Engineer: This site on a Streptomyces acyl carrier protein mixes greasy leucines and valines with acidic side chains. How does a nanobody cover the first kind without paying for burying the second?

The target sequence is: MSTPAPKFQDRMLQLLAEQLDLDAEELRPEQTFRELGVDSLALVELVVAVENDLDLEFPAELDGVSRESTLGEACSALEALAVPGRTPAGPAGGEARVEG

The starting nanobody is: EVQLVESGGGLVQPGGSLRLSCAASGVTIRYYDMGWFRQAPGKGREFVATHSSPFEGGRTNYADSVKGRFTISRDNAGNSVYLQMNSLRAEDTAVYYCLFVPPPGVYSGRLVYYWGQGTQVTVSS

A model of the two together, with the target as the first chain:
């Protein structure tokens, strides 16, 4: 009997709660990162934690992910951008790639 | 072109110390968020330490595994960020990457960040 996989949102919110030292039940999808005091560095930390936890890779530019995003909006954006198990763009160069 | 160059890595015995440097060019780091992540063989990148810009309060933050042993600092005059690593352990062995993050509002609606080339730290027991 298969167990339903956790929703992407549930995992992201759990990781964020751990990062902020909160219970996951204290987070709601309509809250913004700004409201929670999450800055850009904390967002990078969250993105990397999600990559590790779910064995995913994200591009270096994350449209729809910012301090002004709601948790739900950022979750949807990350889920849409995710690629399984791919190594991030190489450390040499350090330049974000722009897609048309 | 923004370029981040890490240096100061090397081979050190457990209990030893190293100081990593991250020199930036193409940008003045004074107003930007900076940090350090590391990647051990066969693992994903792991948060180590961050130093927010003065616009964000100049706060430092550390991973629990390094708290009390590592210190991040800035040198605005030298356009550089440092990581002082004391009491090194075998599990600190990794490639250490410098992180640069533009402040909120520069890339409205999206998170953008850059990694340096990395510097190897090896702690051999």
């Amino acid at each position: 009997m298969s167990t339903p996989a956790p929703k992407f949102q549930d995992r992201m919110l759990q990781l964020l709660a751990e990062q902020l030292d909160l219970d996951a039940e204290e987070l709601r999808p309509e809250q913004t990162f700004r409201e929670l005091g999450v800055d850009s560095l904390a967002l990078v930390e969250l993105v990397v934690a999600v990559e590790n936890d779910l064995d995913l890779e994200f591009p270096a530019e994350l449209d729809g992910v910012s301090r002004e995003s709601t948790l739900g909006e950022a979750c949807s954006a990350l889920e849409a951008l995710a690629v399984p198990g791919r190594t991030p763009a190489g450390p040499a160069g350090g330049e974000a790639r722009v897609e048309g | 072109e923004v370029q981040l160059v890490e240096s100061g890595g090397g081979l050190v015995q457990p209990g030893g110390s190293l100081r990593l440097s991250c020199a930036a060019s193409g940008v003045t780091i004074r107003y930007y968020d900076m940090g350090w992540f590391r990647q051990a063989p066969g693992k994903g990148r792991e948060f180590v330490a961050t130093h927010s810009s003065p616009f964000e309060g100049g706060r430092t933050n550390y991973a629990d595994s390094v708290k009390g042993r590592f210190t991040i600092s800035r040198d605005n005059a030298g356009n550089s960020v440092y990581l002082q690593m004391n009491s090194l352990r075998a599990e600190d062995t990794a490639v250490y990457y410098c992180l640069f993050v533009p402040p909120p509002g520069v890339y409205s609606g999206r998170l953008v960040y850059y990694w340096g080339q990395g510097t190897q730290v090896t702690v051999s027991s």

Analyst: Every structure and binding effect discussed here is inferred by computation, and none is observed. Numbering runs sequentially along each chain, without an antibody scheme. At the start, the binder's framework and CDRs rest against target Leu41, Val44, Glu45 and Val48, while CDR3 also runs alongside target residues 61 to 65. Each trial is compared with the parent sequence, meaning the best design so far.

Engineer: The first trial is Asp33→Trp + Val112→Arg. In the binder, Asp33 of CDR1 rests on target Leu41, and Val112 of CDR3 on target Glu61. What happens?

Analyst: It is a much poorer predicted binder, with no reliable placement on the target. Arginine near a glutamate looks attractive and tryptophan may be too bulky, but their effects cannot be separated.

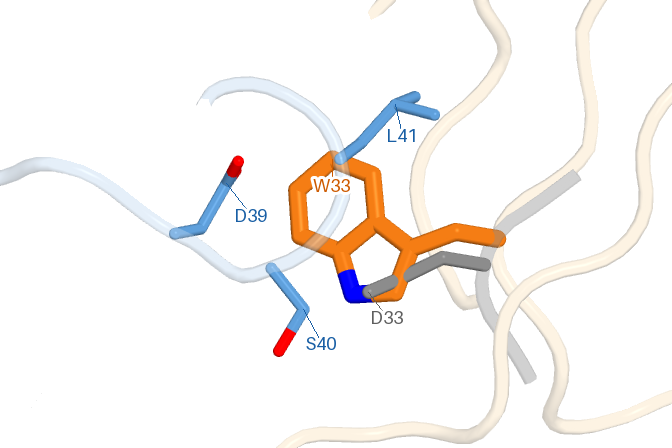
Asp33→Trp is shown near target Asp39, Ser40 and Leu41, with the old side chain gray, the new one orange and target residues blue. In every panel, a dashed line is a polar contact in that particular model; the text follows the consensus of the predictions, so the two can differ.

Engineer: What about Leu111→Tyr + Tyr114→Asp, both in CDR3? Leu111 nestles among target Ser40, Leu43, Val44, Leu62 and Val65, and forms backbone hydrogen bonds with the last two. Tyr114 has no consistent contact.

Analyst: The predicted loss is large, and the complex becomes uncertain. Tyrosine may not fit the space leucine fills, though the added aspartate could also contribute.

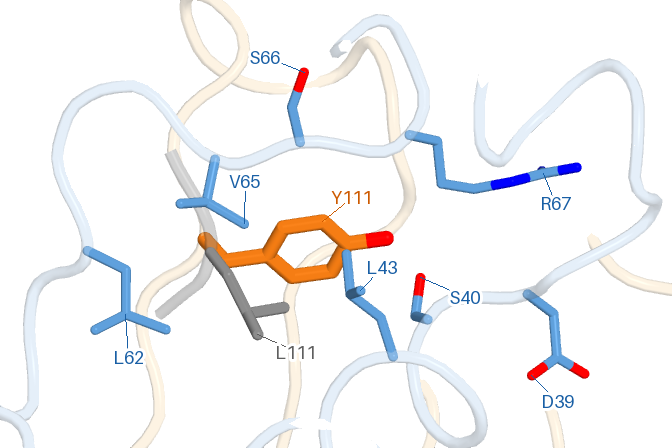
Leu111→Tyr is shown with target Ser40, Leu43, Leu62 and Val65.

Engineer: And Val101→Arg? This CDR3 valine only grazes target Ser40, Leu41 and Val44.

Analyst: Predicted binding is far weaker, with no dependable binding geometry. A lightly touching residue need not have room to grow, and a long, charged side chain probably suits this mostly nonpolar spot badly.

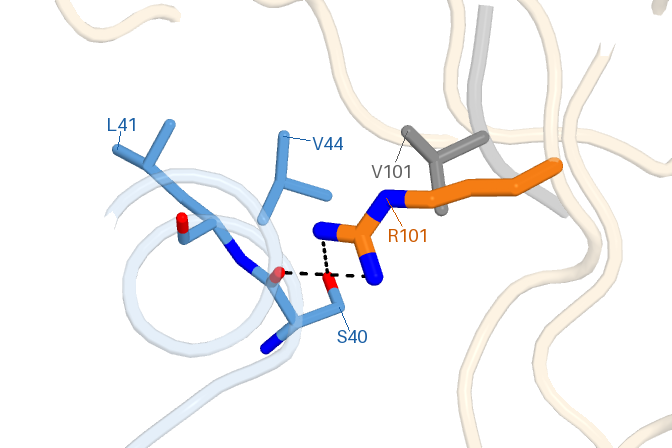
Val101→Arg is shown beside target Ser40, Leu41 and Val44.

Engineer: Suppose Asp33→Lys reverses the binder's charge next to target Leu41.

Analyst: That is expected to hurt, and the binder's position becomes unclear. The contacts do not explain why, but adding positive charge against an acidic target is evidently not enough.

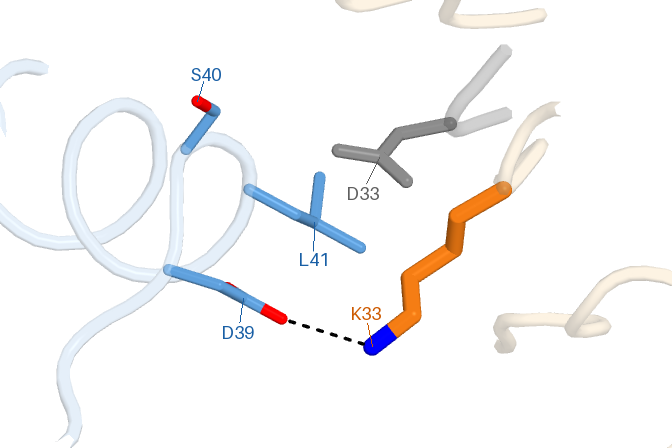
Asp33→Lys is shown near target Asp39, Ser40 and Leu41.

Engineer: Next is Gly109→Ile + Leu111→Trp. Binder Gly109 hydrogen-bonds, backbone to backbone, with target Gly64, and Leu111 fills its nonpolar pocket.

Analyst: This gives a large predicted loss and no trustworthy complex. Tryptophan could overfill the pocket, or branched isoleucine could strain the loop.

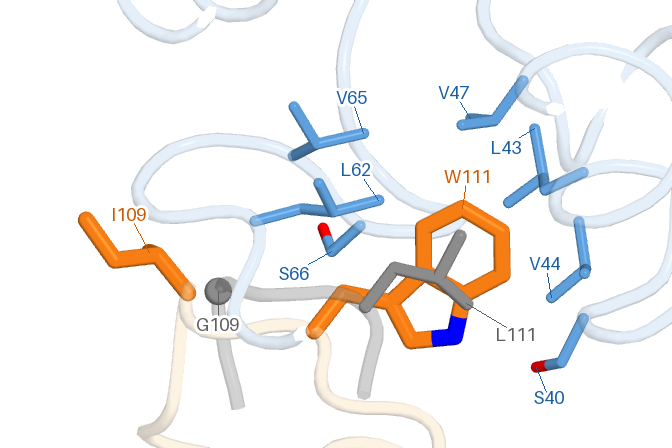
Gly109→Ile + Leu111→Trp is shown with target Leu43, Val44, Leu62, Val65 and Ser66.

Engineer: How does Arg110→Ser + Tyr113→Val fare in CDR3? Arg110 lies against target Asp63, and Tyr113 against target Val44.

Analyst: It is a better predicted binder and becomes the parent sequence. Ser110 hydrogen-bonds to Asp63, while Val113 keeps the Val44 contact and adds a backbone hydrogen bond with target Ala60. Binder Trp115 now reaches Val44 too, although Leu111 loses its packing on Val65. Smaller side chains may let the two backbones pair more fully, but neither mutation can take the credit alone.

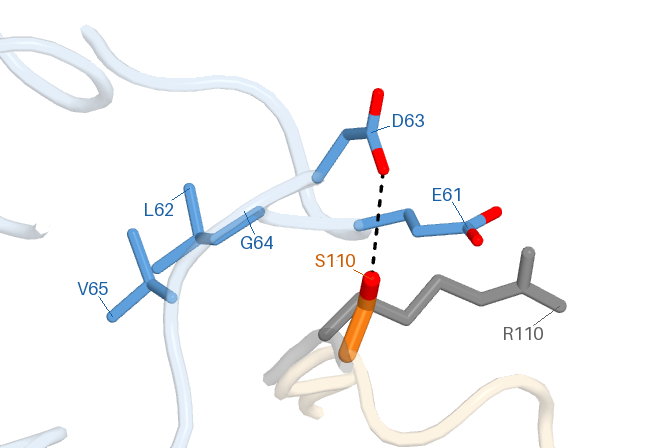
Arg110→Ser is shown alongside target Glu61 to Val65, including Asp63.

Engineer: From that parent, consider Leu111→Met + Val113→Glu. Binder Leu111 still sits in its pocket, and Val113 touches target Val44 and pairs with Ala60.

Analyst: Predicted binding is much weaker, and no clear arrangement emerges. Methionine is a mild substitution, whereas glutamate brings charge to a nonpolar contact on an acidic target. That makes glutamate a plausible culprit, though unproven.

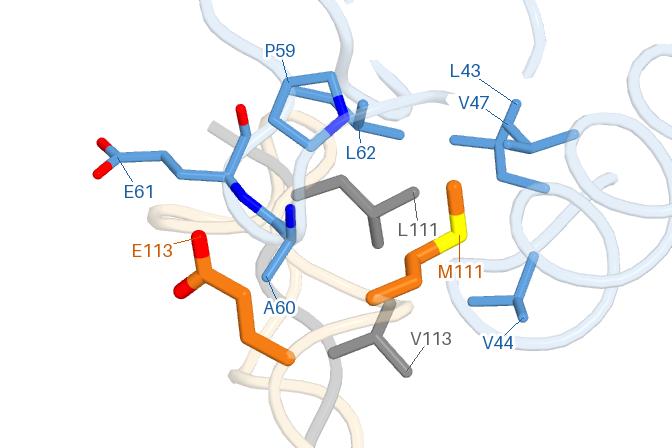
Leu111→Met + Val113→Glu is overlaid on the parent's pose near target Leu43, Val44, Ala60 and Leu62.

Engineer: What does Leu111→Asp do alone, where the leucine contacts target Ser40, Leu43, Val44 and Leu62?

Analyst: It is expected to hurt badly, and the binder finds no convincing position. Aspartate branches much as leucine does, so the likely cost is stripping water from a charge and placing it among hydrocarbon side chains.

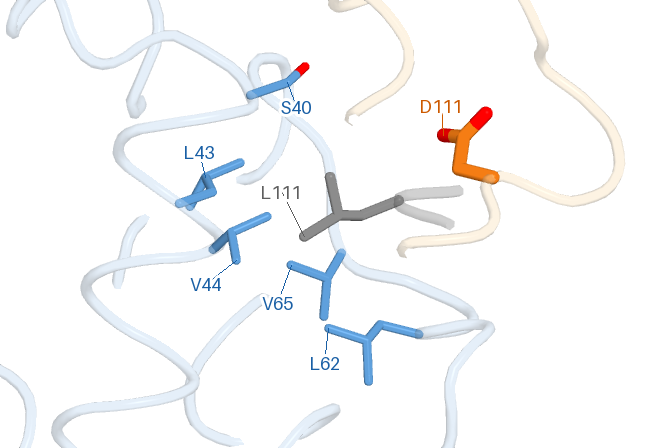
Leu111→Asp is overlaid on the parent's pose among target Ser40, Leu43, Val44, Leu62 and Val65.

Engineer: And Leu99→Lys, at the base of CDR3, where the leucine leans on target Val44?

Analyst: The variant is a far poorer predicted binder, without a credible complex. Lysine's charged tip probably finds no partner on this greasy face of the helix.

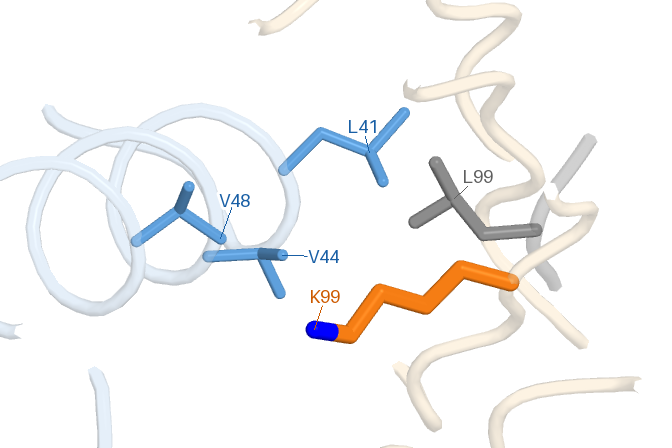
Leu99→Lys is shown facing target Leu41, Val44 and Val48.

Engineer: Leu99→Gln + Leu111→Phe changes both of those binder leucines, the one on target Val44 and the one in the pocket.

Analyst: Together they bring a large predicted loss and leave the binding mode unresolved. Glutamine adds polarity and phenylalanine adds rigid bulk, and either could disrupt the packing around Val44.

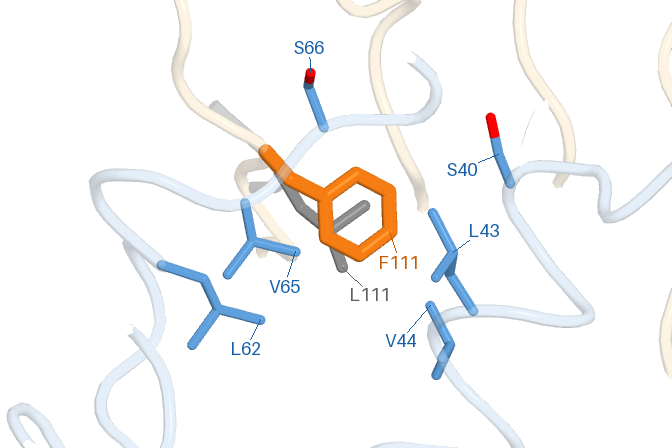
Leu111→Phe is shown among target Ser40, Leu43, Val44, Leu62 and Val65.

Engineer: What about Tyr32→Trp in CDR1? The tyrosine makes no lasting contact with the target.

Analyst: That is a predicted gain, and it is carried forward. Trp32 makes no lasting contact either, but binder Leu111 regains its packing on target Val65. The effect is presumably indirect, perhaps through support of the binder's loops.

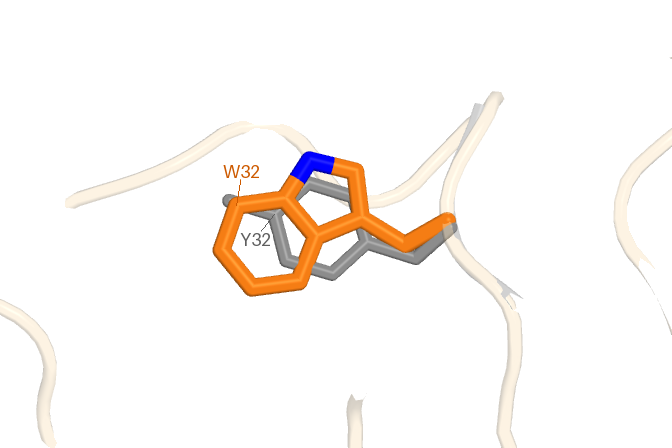
Tyr32→Trp is shown with no target residue close enough to draw.

Engineer: Now take Ser110→Tyr + Val112→Pro. Binder Ser110 hydrogen-bonds to target Asp63, and Val112 lies on Glu61.

Analyst: Predicted binding falls sharply. Tyr110 rests on Glu61 instead of bonding to Asp63, and Pro112 only brushes target Ala60. The binder also loses Val113's backbone bond to Ala60 and Leu111's packing on Val65. Proline commonly distorts paired strands, which would fit, but tyrosine may share the blame.

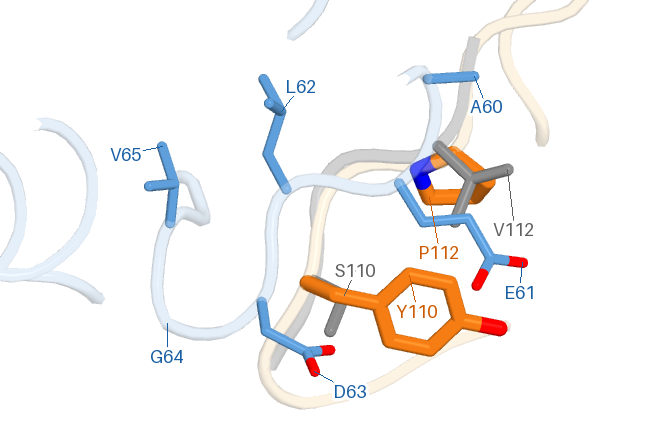
Ser110→Tyr + Val112→Pro is shown along target Ala60 to Val65.

Engineer: And Ser110→Glu alone, replacing the same partner of target Asp63?

Analyst: It is a poorer predicted binder. Glu110 hydrogen-bonds to the backbone of target Gly64, but presses its negative charge close to Asp63. Binder Gly109 loses its bond to Gly64, and framework Arg45 loses both its packing on target Val48 and its salt bridge with Glu51. Repulsion between the carboxylates probably unsettles the interface.

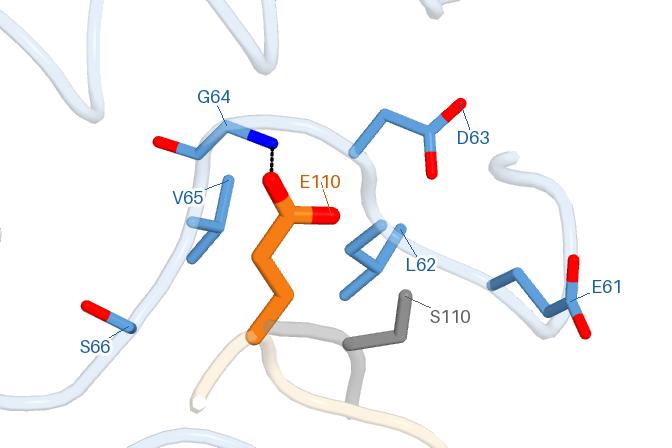
Ser110→Glu is shown near target Asp63 and Gly64.

Engineer: How about Thr50→Trp + Val101→Tyr? Thr50 in CDR2 contacts target Leu41, and binder Val101 skims Ser40, Leu41 and Val44.

Analyst: The pair is expected to hurt greatly. Trp50 still touches Leu41 and Tyr101 meets Ser40, but the binder shifts. Its Ser110 gains a bond to the target's Gly64 backbone, while its Asp33, Phe37 and Arg45 lose their packing on target Leu41, Glu45 and Val48, respectively. The added bulk may lever the binder out of place.

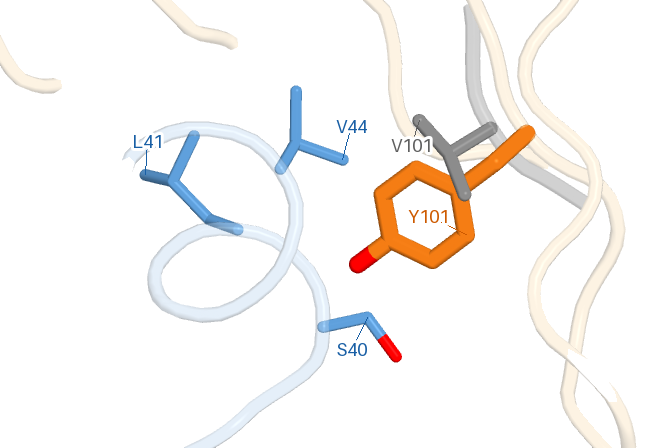
Val101→Tyr is shown beside target Ser40, Leu41 and Val44.

Engineer: Then comes Val101→Arg + Ser110→Gly, changing the valine near the target's helix and the serine bonded to its Asp63.

Analyst: Predicted binding is far weaker, with no well-defined complex. Arg101 alone gave a large predicted loss in an earlier parent, so this says little about glycine.

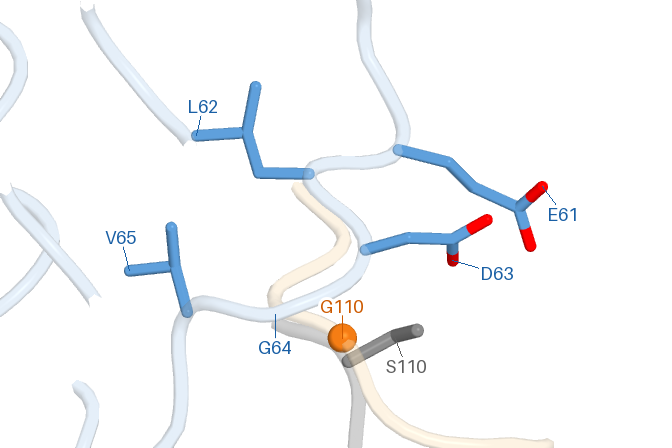
Ser110→Gly is shown alongside target Glu61 to Val65.

Engineer: What of Ser108→Pro in CDR3? The serine has no regular contact with the target.

Analyst: It is expected to help, and it joins the parent sequence. Pro108 has no regular contact either. Proline restricts the backbone, so it may hold the loop ready for the pairing that begins at the next residue, though the contacts do not establish this.

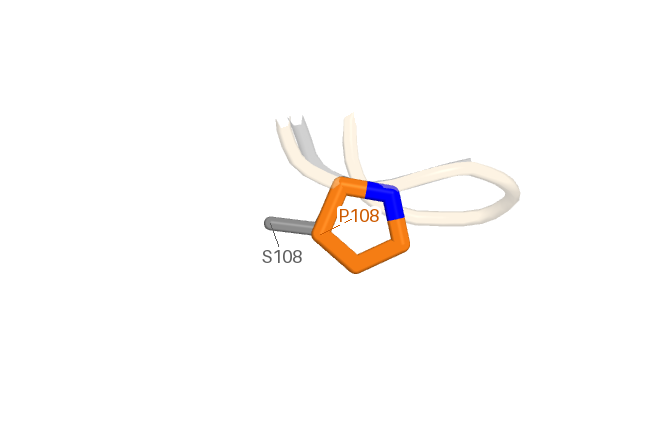
Ser108→Pro is shown with no target residue within drawing range.

Engineer: And Met34→Val + Val106→Gly? Met34 in CDR1 scarcely reaches target Leu41, and Val106 in CDR3 has no persistent contact.

Analyst: The result is a predicted loss. Both positions remain about as detached as before, and binder Leu99 even regains packing on target Val44, which had lapsed in the parent. The contacts offer no explanation, though a looser core or floppier loop is possible.

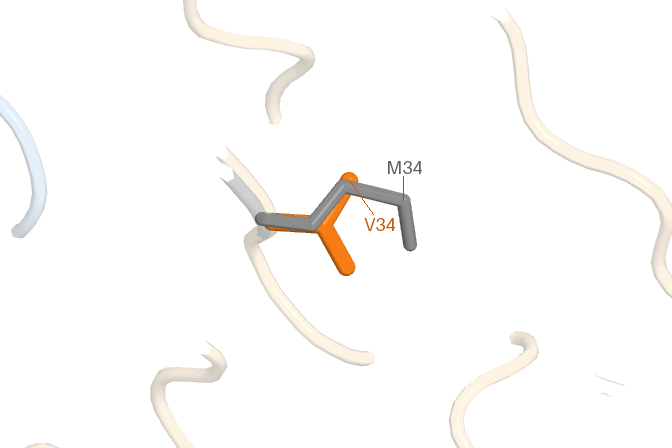
Met34→Val is shown with no target residue near enough to draw.

Engineer: Consider Gly109→Pro. In this parent, the binder's glycine makes backbone hydrogen bonds with target Gly64 and Val65.

Analyst: Predicted binding is weaker. Pro109 loses those bonds and merely brushes target Val65 and Ser66. Binder Leu111 loses its packing on Val65, although Val113 recovers its contact with Val44. Proline lacks an amide hydrogen and limits backbone shape, and either could spoil the pairing.

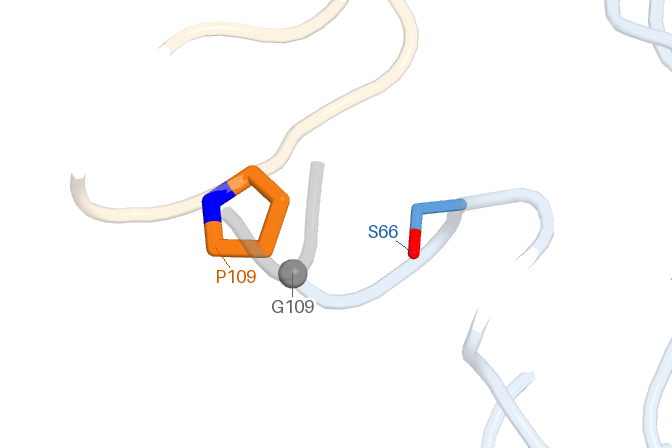
Gly109→Pro is shown near target Ser66.

Engineer: What if Gly109→Arg replaces that same backbone-bonded glycine?

Analyst: Predicted binding is essentially unchanged, so the parent sequence stays. Arg109 keeps the backbone bond with target Gly64, though not with Val65. This position apparently accepts a long side chain provided the backbone can still pair.

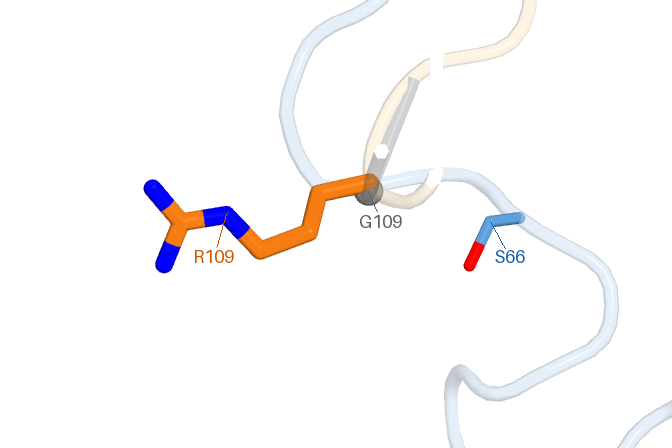
Gly109→Arg is shown near target Ser66.

Engineer: Which design comes out best overall?

Analyst: It carries Tyr32→Trp + Ser108→Pro + Arg110→Ser + Tyr113→Val. It is a far better predicted binder than the start, and its interface is modelled with confidence.

Its sequence is: EVQLVESGGGLVQPGGSLRLSCAASGVTIRYWDMGWFRQAPGKGREFVATHSSPFEGGRTNYADSVKGRFTISRDNAGNSVYLQMNSLRAEDTAVYYCLFVPPPGVYPGSLVVYWGQGTQVTVSS

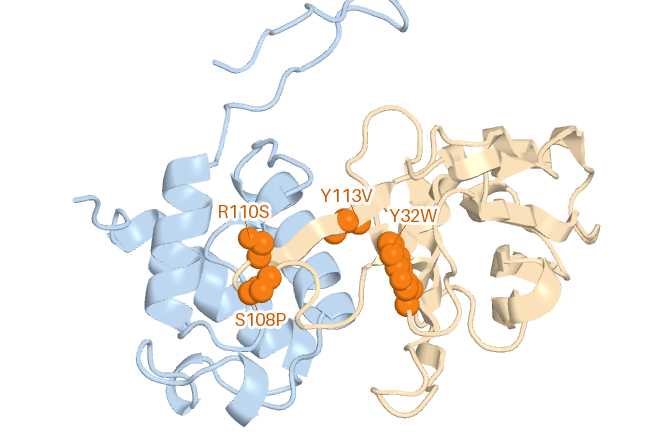
The final complex is shown with the target pale blue, the binder pale orange and the side chains that differ from the start as orange spheres.

Engineer: So what does this target want from a binder?

Analyst: The predictions favor nonpolar cover for its helix and a backbone partner for its residues 60 to 65. Binder Leu111 provides both, and every variant replacing it is a large predicted loss, although only aspartate is tried alone. Around it, the favored CDR3 has a backbone free to hydrogen-bond at 109, a small neutral donor at 110 for target Asp63, and valines at 112 and 113.

Framework Phe37 and Trp115 cover target Val44 and Val48, Phe47 meets Glu45, and the binder's short Asp33 and Thr50 sit on Leu41. Its charges find specific partners, with Arg45 bridging to target Glu51, Arg59 to Asp39, and Glu56 to Arg67 despite lying near Asp39. Away from the contacts, the predictions also favor Trp32 and Pro108.

They argue against charge at binder positions 99, 101 and 111, lysine at 33, an acid facing target Asp63, and proline within the paired stretch. Extra bulk near the helix or in the leucine pocket also looks unfavorable, though that evidence comes mostly from combined mutations.